Designing a minibinder for a Microvirga DUF5655 domain-containing protein

The binder covers one face of a helix on the target, a DUF5655 domain-containing protein from Microvirga, together with the loop that follows and a neighboring, mostly acidic patch. The helix face begins with acidic residues, turns largely hydrophobic, and ends in small alanines.

Target sequence: MSHLRAICATDAVCPEFNPDWIEQKIIRAYVQLAAGPDYLETTRTVTVARLGSFEINLTEDIEAAMAGLPRFWLKLRSRTNDAEIDSIGWHEFDEDELAAAVAFVWEVAHRLQTLH

The binder has 87 residues and meets this surface with two helices.

Starting binder sequence: HEQLRREFLQRLENFRQILEGDYDRLTAEIKANIERRIVEYGASEGQQAALWAEYERHKERLKAPAQHGFRKYRAINLVRYLARLAQ

This is the structural model for those sequences.
């Protein structure tokens, strides 16, 4: 918690950074992603959170889903390098996947604090 | 314990309000975009009617995802609430 608070301090818009806050951010991103009117787009992305120079995005990839690959992806991206560093995918995004997504973000935040 | 139940229910209500705020913001952004398009393109009365119908359809399409999001939040928090009662 204390090192996540430090990350949250560099992101001035998250005064209550904690597992519940992460969960809310993921759900809000999912809702925004799922509400899209663009039926022609095969890939849509919403930013879940920014952690210093890193960004966590939720992506829905319809073309991948049609090919039998995971439909939903959480991706860690370096904003300075414009490069994907890590990702995790699921075919569905229900309660179990949400819990795994929260754990992924939590692990990423710990890893990023260790790099500093 | 009754305190844990109140905390759980308040957490759900707080998030419901957050999602309602998101819906209000998203619909306001869509509305503003339609108003801008009407002015910028000098839309005819028929074009304006079509744009406002698009707005109403978009508003309706946003409701289901918000309901799904709240349900997911409730489900995971119910599990956590029950786990706390078992301690």
């Amino acid at each position: 918690m204390s090192h996540l608070r430090a990350i949250c301090a560099t992101d001035a818009v998250c005064p209550e950074f904690n597992p519940d806050w992460i969960e809310q951010k993921i759900i809000r991103a999912y809702v925004q992603l799922a509400a899209g009117p663009d039926y022609l787009e095969t890939t849509r992305t919403v930013t879940v959170a920014r952690l210093g120079s890193f960004e966590i995005n939720l992506t829905e990839d319809i073309e991948a889903a049609m090919a039998g690959l995971p439909r939903f992806w959480l991706k860690l991206r370096s904003r300075t390098n414009d490069a994907e560093i890590d990702s995790i995918g699921w075919h569905e995004f229900d309660e179990d996947e949400l819990a795994a997504a929260v754990a992924f973000v939590w692990e990423v935040a710990h890893r990023l604090q260790t790099l500093h | 314990h009754e305190q844990l139940r109140r905390e759980f229910l308040q957490r759900l209500e707080n998030f419901r309000q957050i999602l309602e705020g998101d819906y209000d913001r998203l619909t306001a952004e869509i509305k503003a975009n339609i108003e801008r398009r009407i002015v910028e393109y000098g839309a005819s009365e028929g074009q304006q009617a079509a744009l406002w119908a698009e707005y109403e359809r978009h508003k309706e399409r946003l409701k289901a995802p918000a309901q799904h999001g709240f349900r997911k939040y409730r489900a995971i928090n119910l599990v956590r609430y029950l786990a706390r009662l078992a301690q």

All structures and binding effects here are computed predictions, not measurements.

On binder helix 1, F15 lies against target Q24, I27 and R28, while R11 and D22 form salt bridges with target D20 and R28, respectively. On binder helix 2, Y73 hydrogen-bonds to target D20 and Q24, and R80 pairs with target E23. Each trial edits the baseline, meaning the best binder so far.

1. H58R is predicted to improve binding by a large margin over the starting design. The histidine, on helix 2, only grazes target P37. Arginine rests against that proline and hydrogen-bonds to the backbone of target A35, and binder R61 gains a salt bridge with target D38. The benefit may come from a better fit around the end of the target helix, rather than from any single bond. H58R enters the baseline.

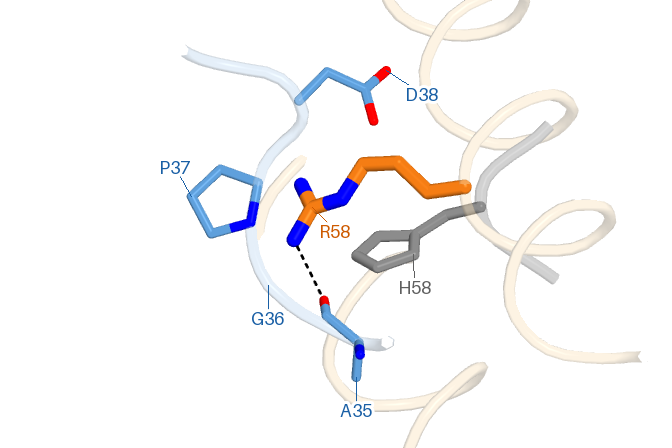
H58R is shown with target A35, G36, P37 and D38, with the old side chain in gray, the new one in orange and target residues in blue. Dashes in these pictures mark polar contacts in a single prediction; the text counts only contacts that most of the models share.

2. With L62T and P65A together, computed binding goes up. On helix 2, leucine touches target A34 and A35, whereas threonine keeps only A35. Position 65 shifts from target A34 to Y30 and V31. Elsewhere, binder L26 and I30 gain contact with target V31 and A35, respectively, and binder R61 hydrogen-bonds to the backbone of target A34. Proline disrupts helical hydrogen bonding, so removing it may let the binder settle more closely, but neither edit is tested alone. Both are carried forward.

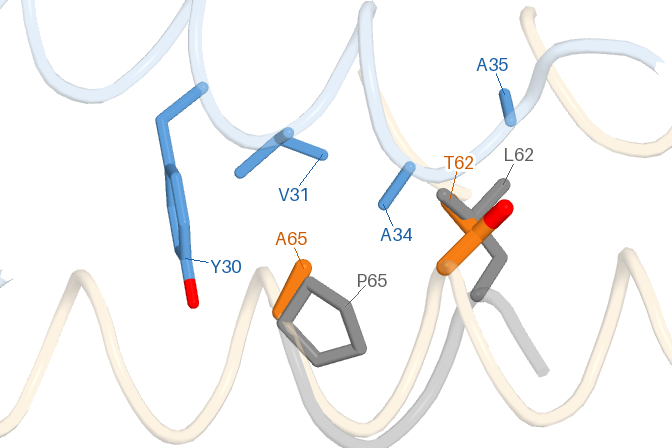
L62T and P65A are shown with target Y30, V31, A34 and A35.

3. G21A leaves computed binding about the same. Alanine generally suits a helix better than glycine, but neither residue at this helix 1 position holds a contact with the target. Binder T62 also loses its contact with target A35. The baseline stays as it is.

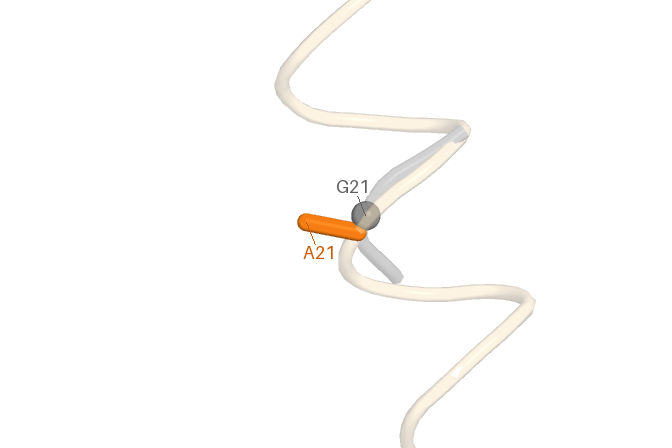
G21A is shown with no target residue close enough to draw.

4. R37L ranks level with the baseline and is not kept. The edit trades a positive charge on helix 1 for a hydrophobic side chain. Neither engages the target consistently, which probably explains why so marked a chemical change matters so little.

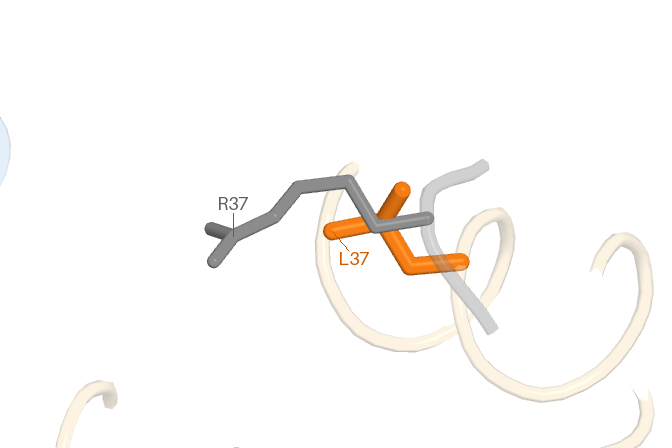
R37L appears alone, as no target residue is near enough to draw.

5. L19H and I76V together make little difference in silico. On helix 1, leucine lies against target I27, while the more polar histidine only brushes I27 and V31. On helix 2, the smaller valine exchanges target L98 for E23 and E95. Binder A65 also loses target V31. These hydrophobic contacts seem either dispensable or offset by the new ones, and neither edit is retained.

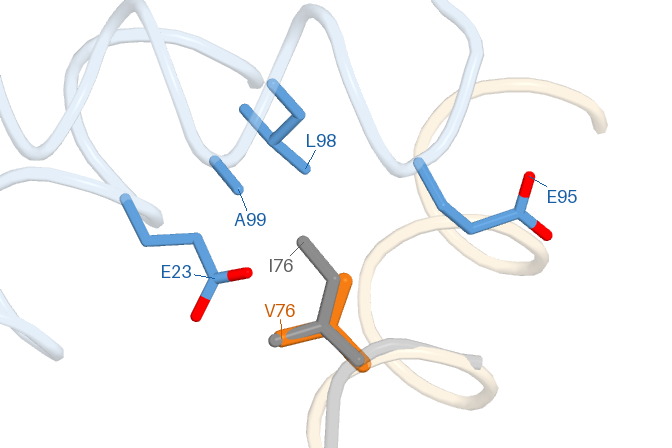
I76V is shown with target E23, E95, L98 and A99.

6. R57K is expected neither to help nor to hurt. Arginine and lysine at this helix 2 position both form a salt bridge with target D38, so the interface chemistry is largely preserved. The baseline keeps R57.

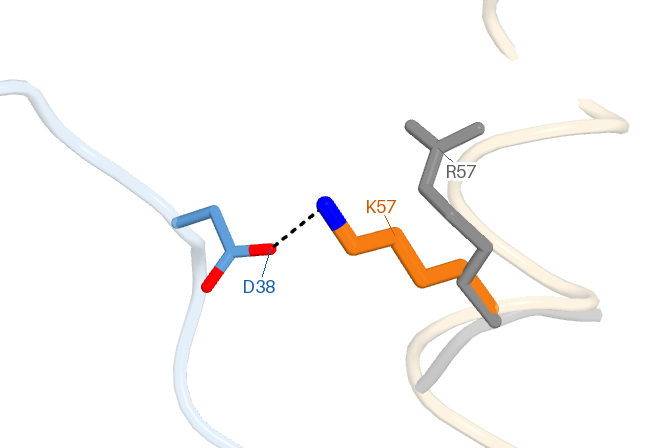
R57K is shown beside target D38.

7. Combining L26F with R57E leaves the ranking essentially unchanged. Phenylalanine on helix 1 covers the same target residues as leucine: V31, Q32 and A35. Glutamate replaces the salt bridge to target D38 with a nearby like charge, which would normally be unfavorable. That bridge may contribute little, or the edits may offset each other. Neither is carried forward.

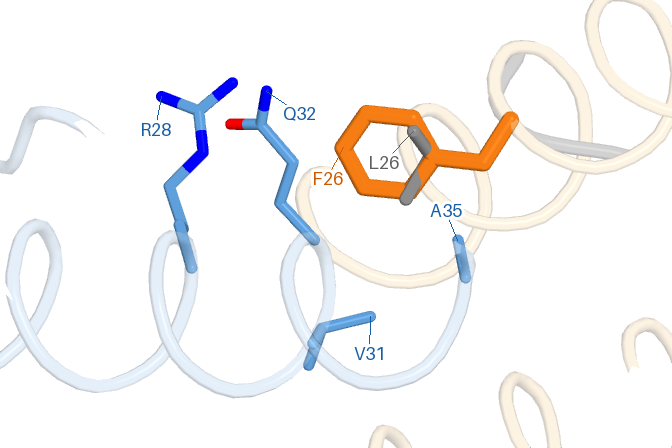
L26F is shown with target R28, V31, Q32 and A35.

8. L19F with R61Y underperforms severely in silico. In the baseline, binder L19 touches target I27. Binder R61, although near the positive target R44, hydrogen-bonds to the backbone of target A34 and G36 and pairs with target D38. The variant cannot be placed reliably on the target, so its contacts are unknown. Tyrosine lacks arginine's charge and multiple hydrogen-bond donors, and phenylalanine might crowd position 19, so either edit or both could be responsible. The baseline stands.

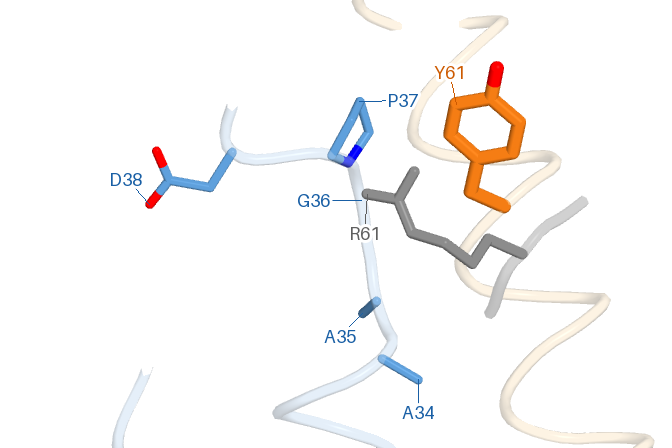
R61Y is shown with target A34, A35, G36, P37 and D38.

9. A65V and I76V rank alongside the baseline. V65 keeps target Y30 and V31 and adds A34, while position 76 moves from target L98 to E23. Binder K72 gains a hydrogen bond to the backbone of target F93 but loses its salt bridge with target E95. Binder H68 loses target Y30, and binder R25 is no longer near the like charge of target R28. These shifts may roughly cancel, and the edits are set aside.

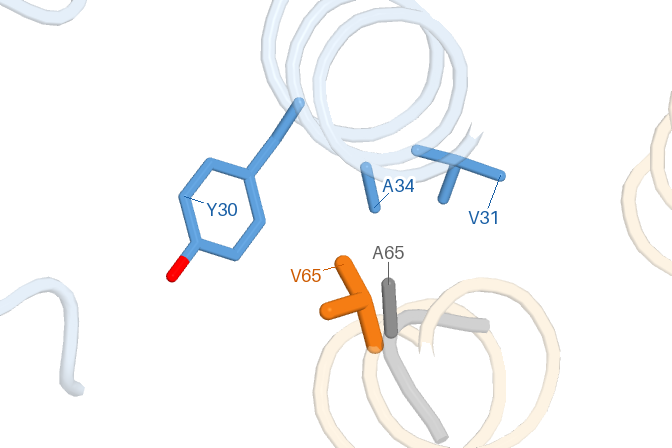
A65V is shown with target Y30, V31 and A34.

10. Computed binding holds steady with L26W and N77Q. The bulky tryptophan keeps target Q32 and A35 but loses V31. On helix 2, asparagine scarcely reaches target D20 and E23, whereas the longer glutamine hydrogen-bonds to both. Such bonds replace bonds to water, which may limit their net value. Neither edit is kept.

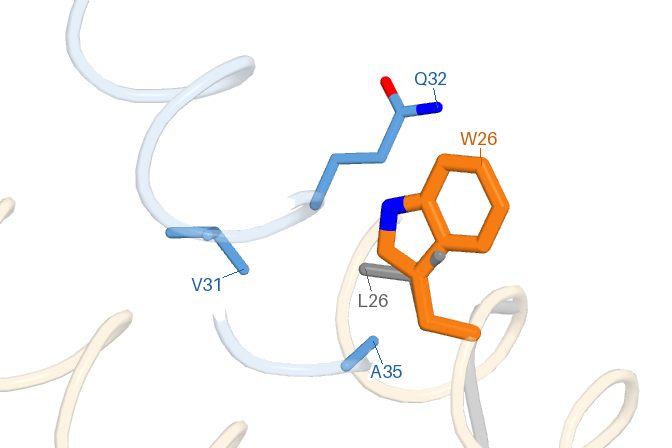
L26W is shown with target V31, Q32 and A35.

11. R11P has no appreciable predicted effect. Arginine's salt bridge with target D20 disappears, and proline makes no lasting contact in its place. Proline also tends to disturb helices, and the contacts do not explain why it is tolerated here. R11 stays in the baseline.

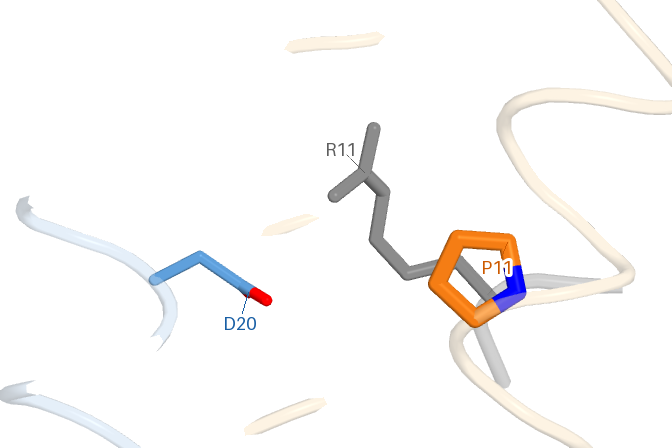
R11P is shown beside target D20.

12. A75K performs about as well as the baseline in silico. Lysine on helix 2 keeps alanine's contact with target E95 and adds a salt bridge to it, but binder R11 loses its bridge with target D20. A complementary charge here seems to bring little net benefit, and the edit is dropped.

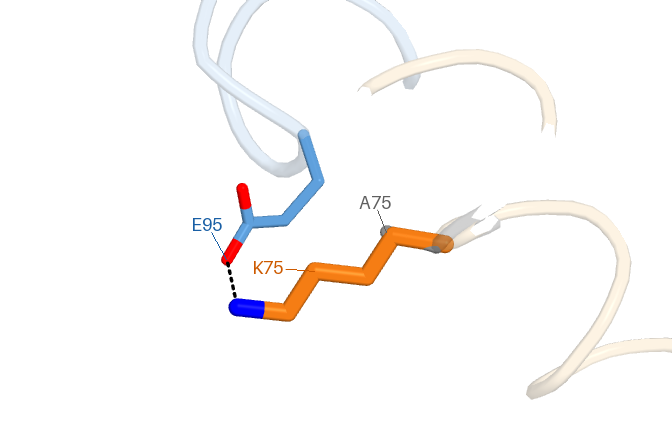
A75K is shown beside target E95.

13. T62M ranks neither higher nor lower to any clear degree. Methionine touches target A35, just as threonine does. Binder E54 gains packing and a backbone hydrogen bond with target D38, while binder L19 loses target I27 and binder L26 loses target V31 and A35. The longer side chain may redistribute contact between the binder's helices without improving the overall fit. T62 remains.

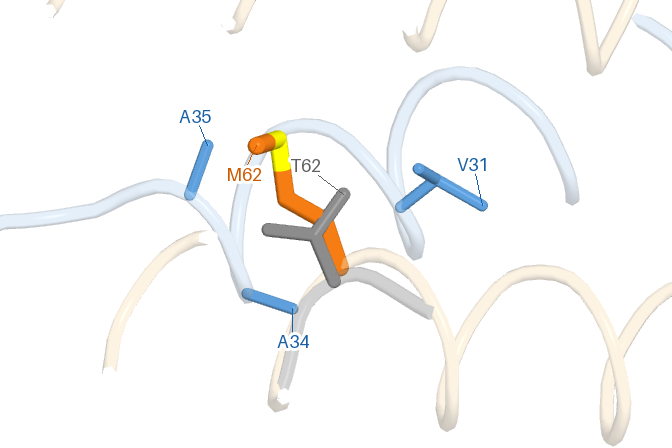
T62M is shown with target V31, A34 and A35.

14. With A66L, computed binding hardly moves. Alanine on helix 2 already sits against target V31, and leucine, despite its size, only skims it. The extra hydrophobic bulk apparently finds nothing to fill, and the baseline keeps alanine.

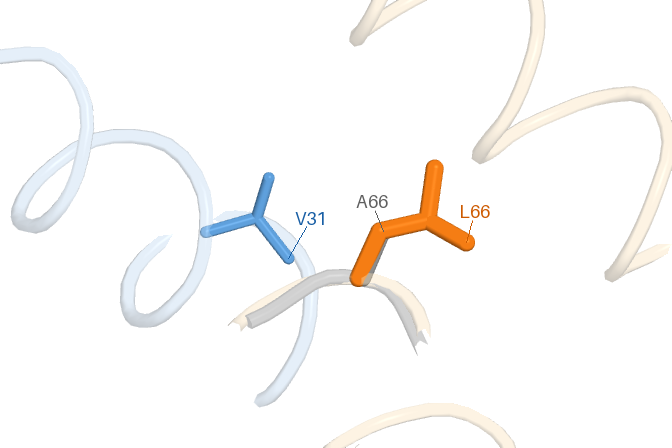
A66L is shown beside target V31.

15. K72V outperforms the baseline in silico. Lysine on helix 2 lies against target D94 and E95 and forms a salt bridge with E95. Valine gives up the bridge, keeps both packing contacts and adds target L98, while binder H68 gains a hydrogen bond to target D94. A compact hydrophobic side chain plausibly suits the leucine beside these acids better than a long, flexible, charged one does. K72V joins the baseline.

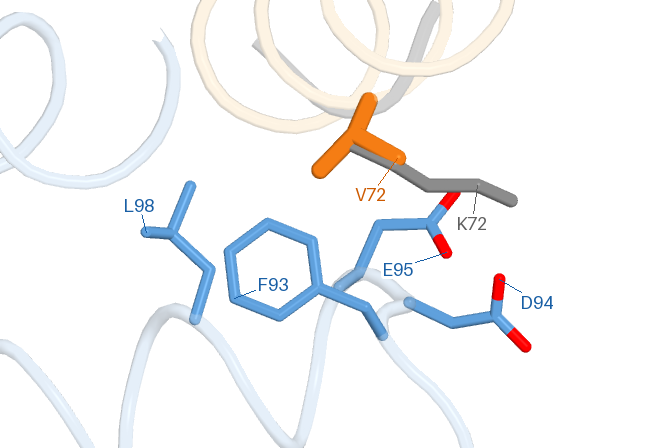
K72V is shown with target F93, D94, E95 and L98.

16. F8H is predicted to leave binding much as it is. Neither ring at this early helix 1 position stays in touch with the target. Binder I76 picks up contact with target E23 to no evident advantage, and the edit is not retained.

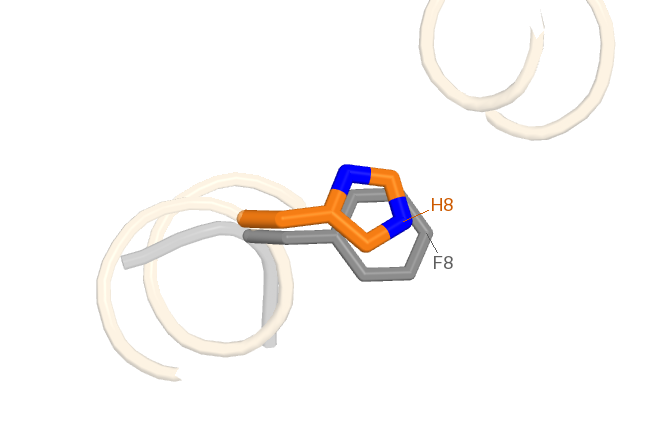
F8H is shown without target residues, as none is close enough to draw.

17. R58V roughly matches the baseline in silico. Arginine hydrogen-bonds to the backbone of target A35 and G36 and lies against target G36 and P37, whereas valine simply rests on A35. Binder E54 gains contact with target D38, while binder R61 and I76 lose packing against target A34 and E95, respectively. Arginine's hydrogen bonds therefore seem replaceable in this baseline, and the gain in trial 1 may partly reflect the removal of a poorly fitting histidine. R58 stays.

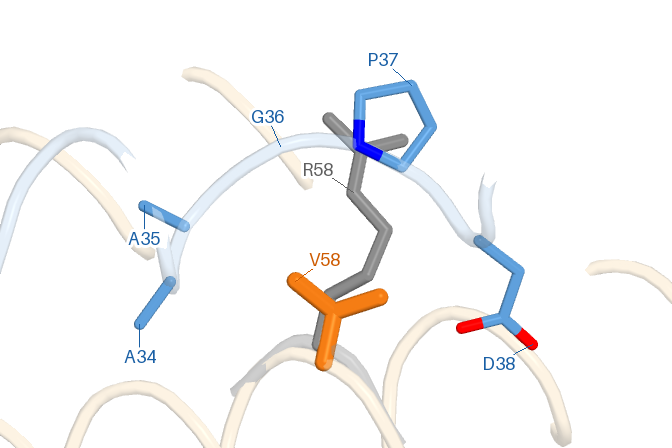
R58V is shown with target A34, A35, G36, P37 and D38.

The best design overall is the baseline from trial 15, carrying H58R, L62T, P65A and K72V. It ranks far higher than the start, and its interface is predicted with confidence.

Final binder sequence: HEQLRREFLQRLENFRQILEGDYDRLTAEIKANIERRIVEYGASEGQQAALWAEYERRKERTKAAAQHGFRVYRAINLVRYLARLAQ

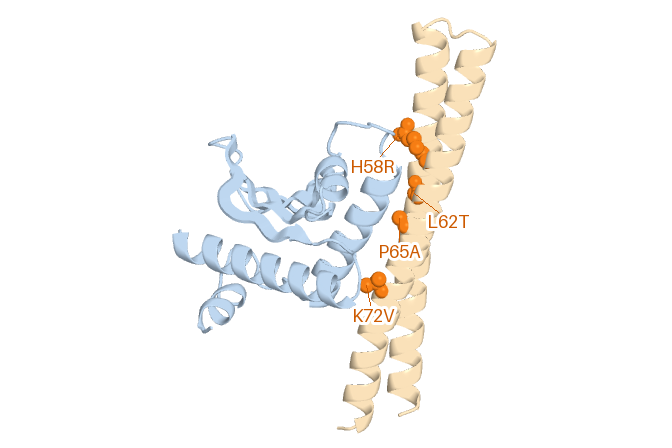
The final complex is shown with the target in pale blue, the binder in pale orange and the side chains that differ from the start as orange spheres.

Along the target helix, the predictions favor a mostly hydrophobic binder face. Binder F15, I18 and L19 cover the area around target I27 and R28, while binder L26, I30, T62, A65 and A66 cover target Y30 through A35. Threonine at 62 with alanine at 65 is preferred to leucine with proline, and extra bulk at 26, 62, 65 or 66 brings no predicted gain in the variants tried. Binder D22, Y73 and R80 supply polar partners for target R28, D20 and E23, though, like F15, I18 and I30, they are never varied.

At the end of that helix and its loop, the predictions favor arginine over histidine at binder position 58, with valine a comparable alternative in the final design. Arginine at 61 is worth preserving for its bonds to the target backbone and D38, and the combination of L19F and R61Y is the one to avoid. At the acidic patch, they favor valine over lysine at binder position 72, where it reaches target L98, with binder H68 bonding to target D94. Across this surface, a close fit appears to do more for computed binding than simply adding salt bridges or larger side chains.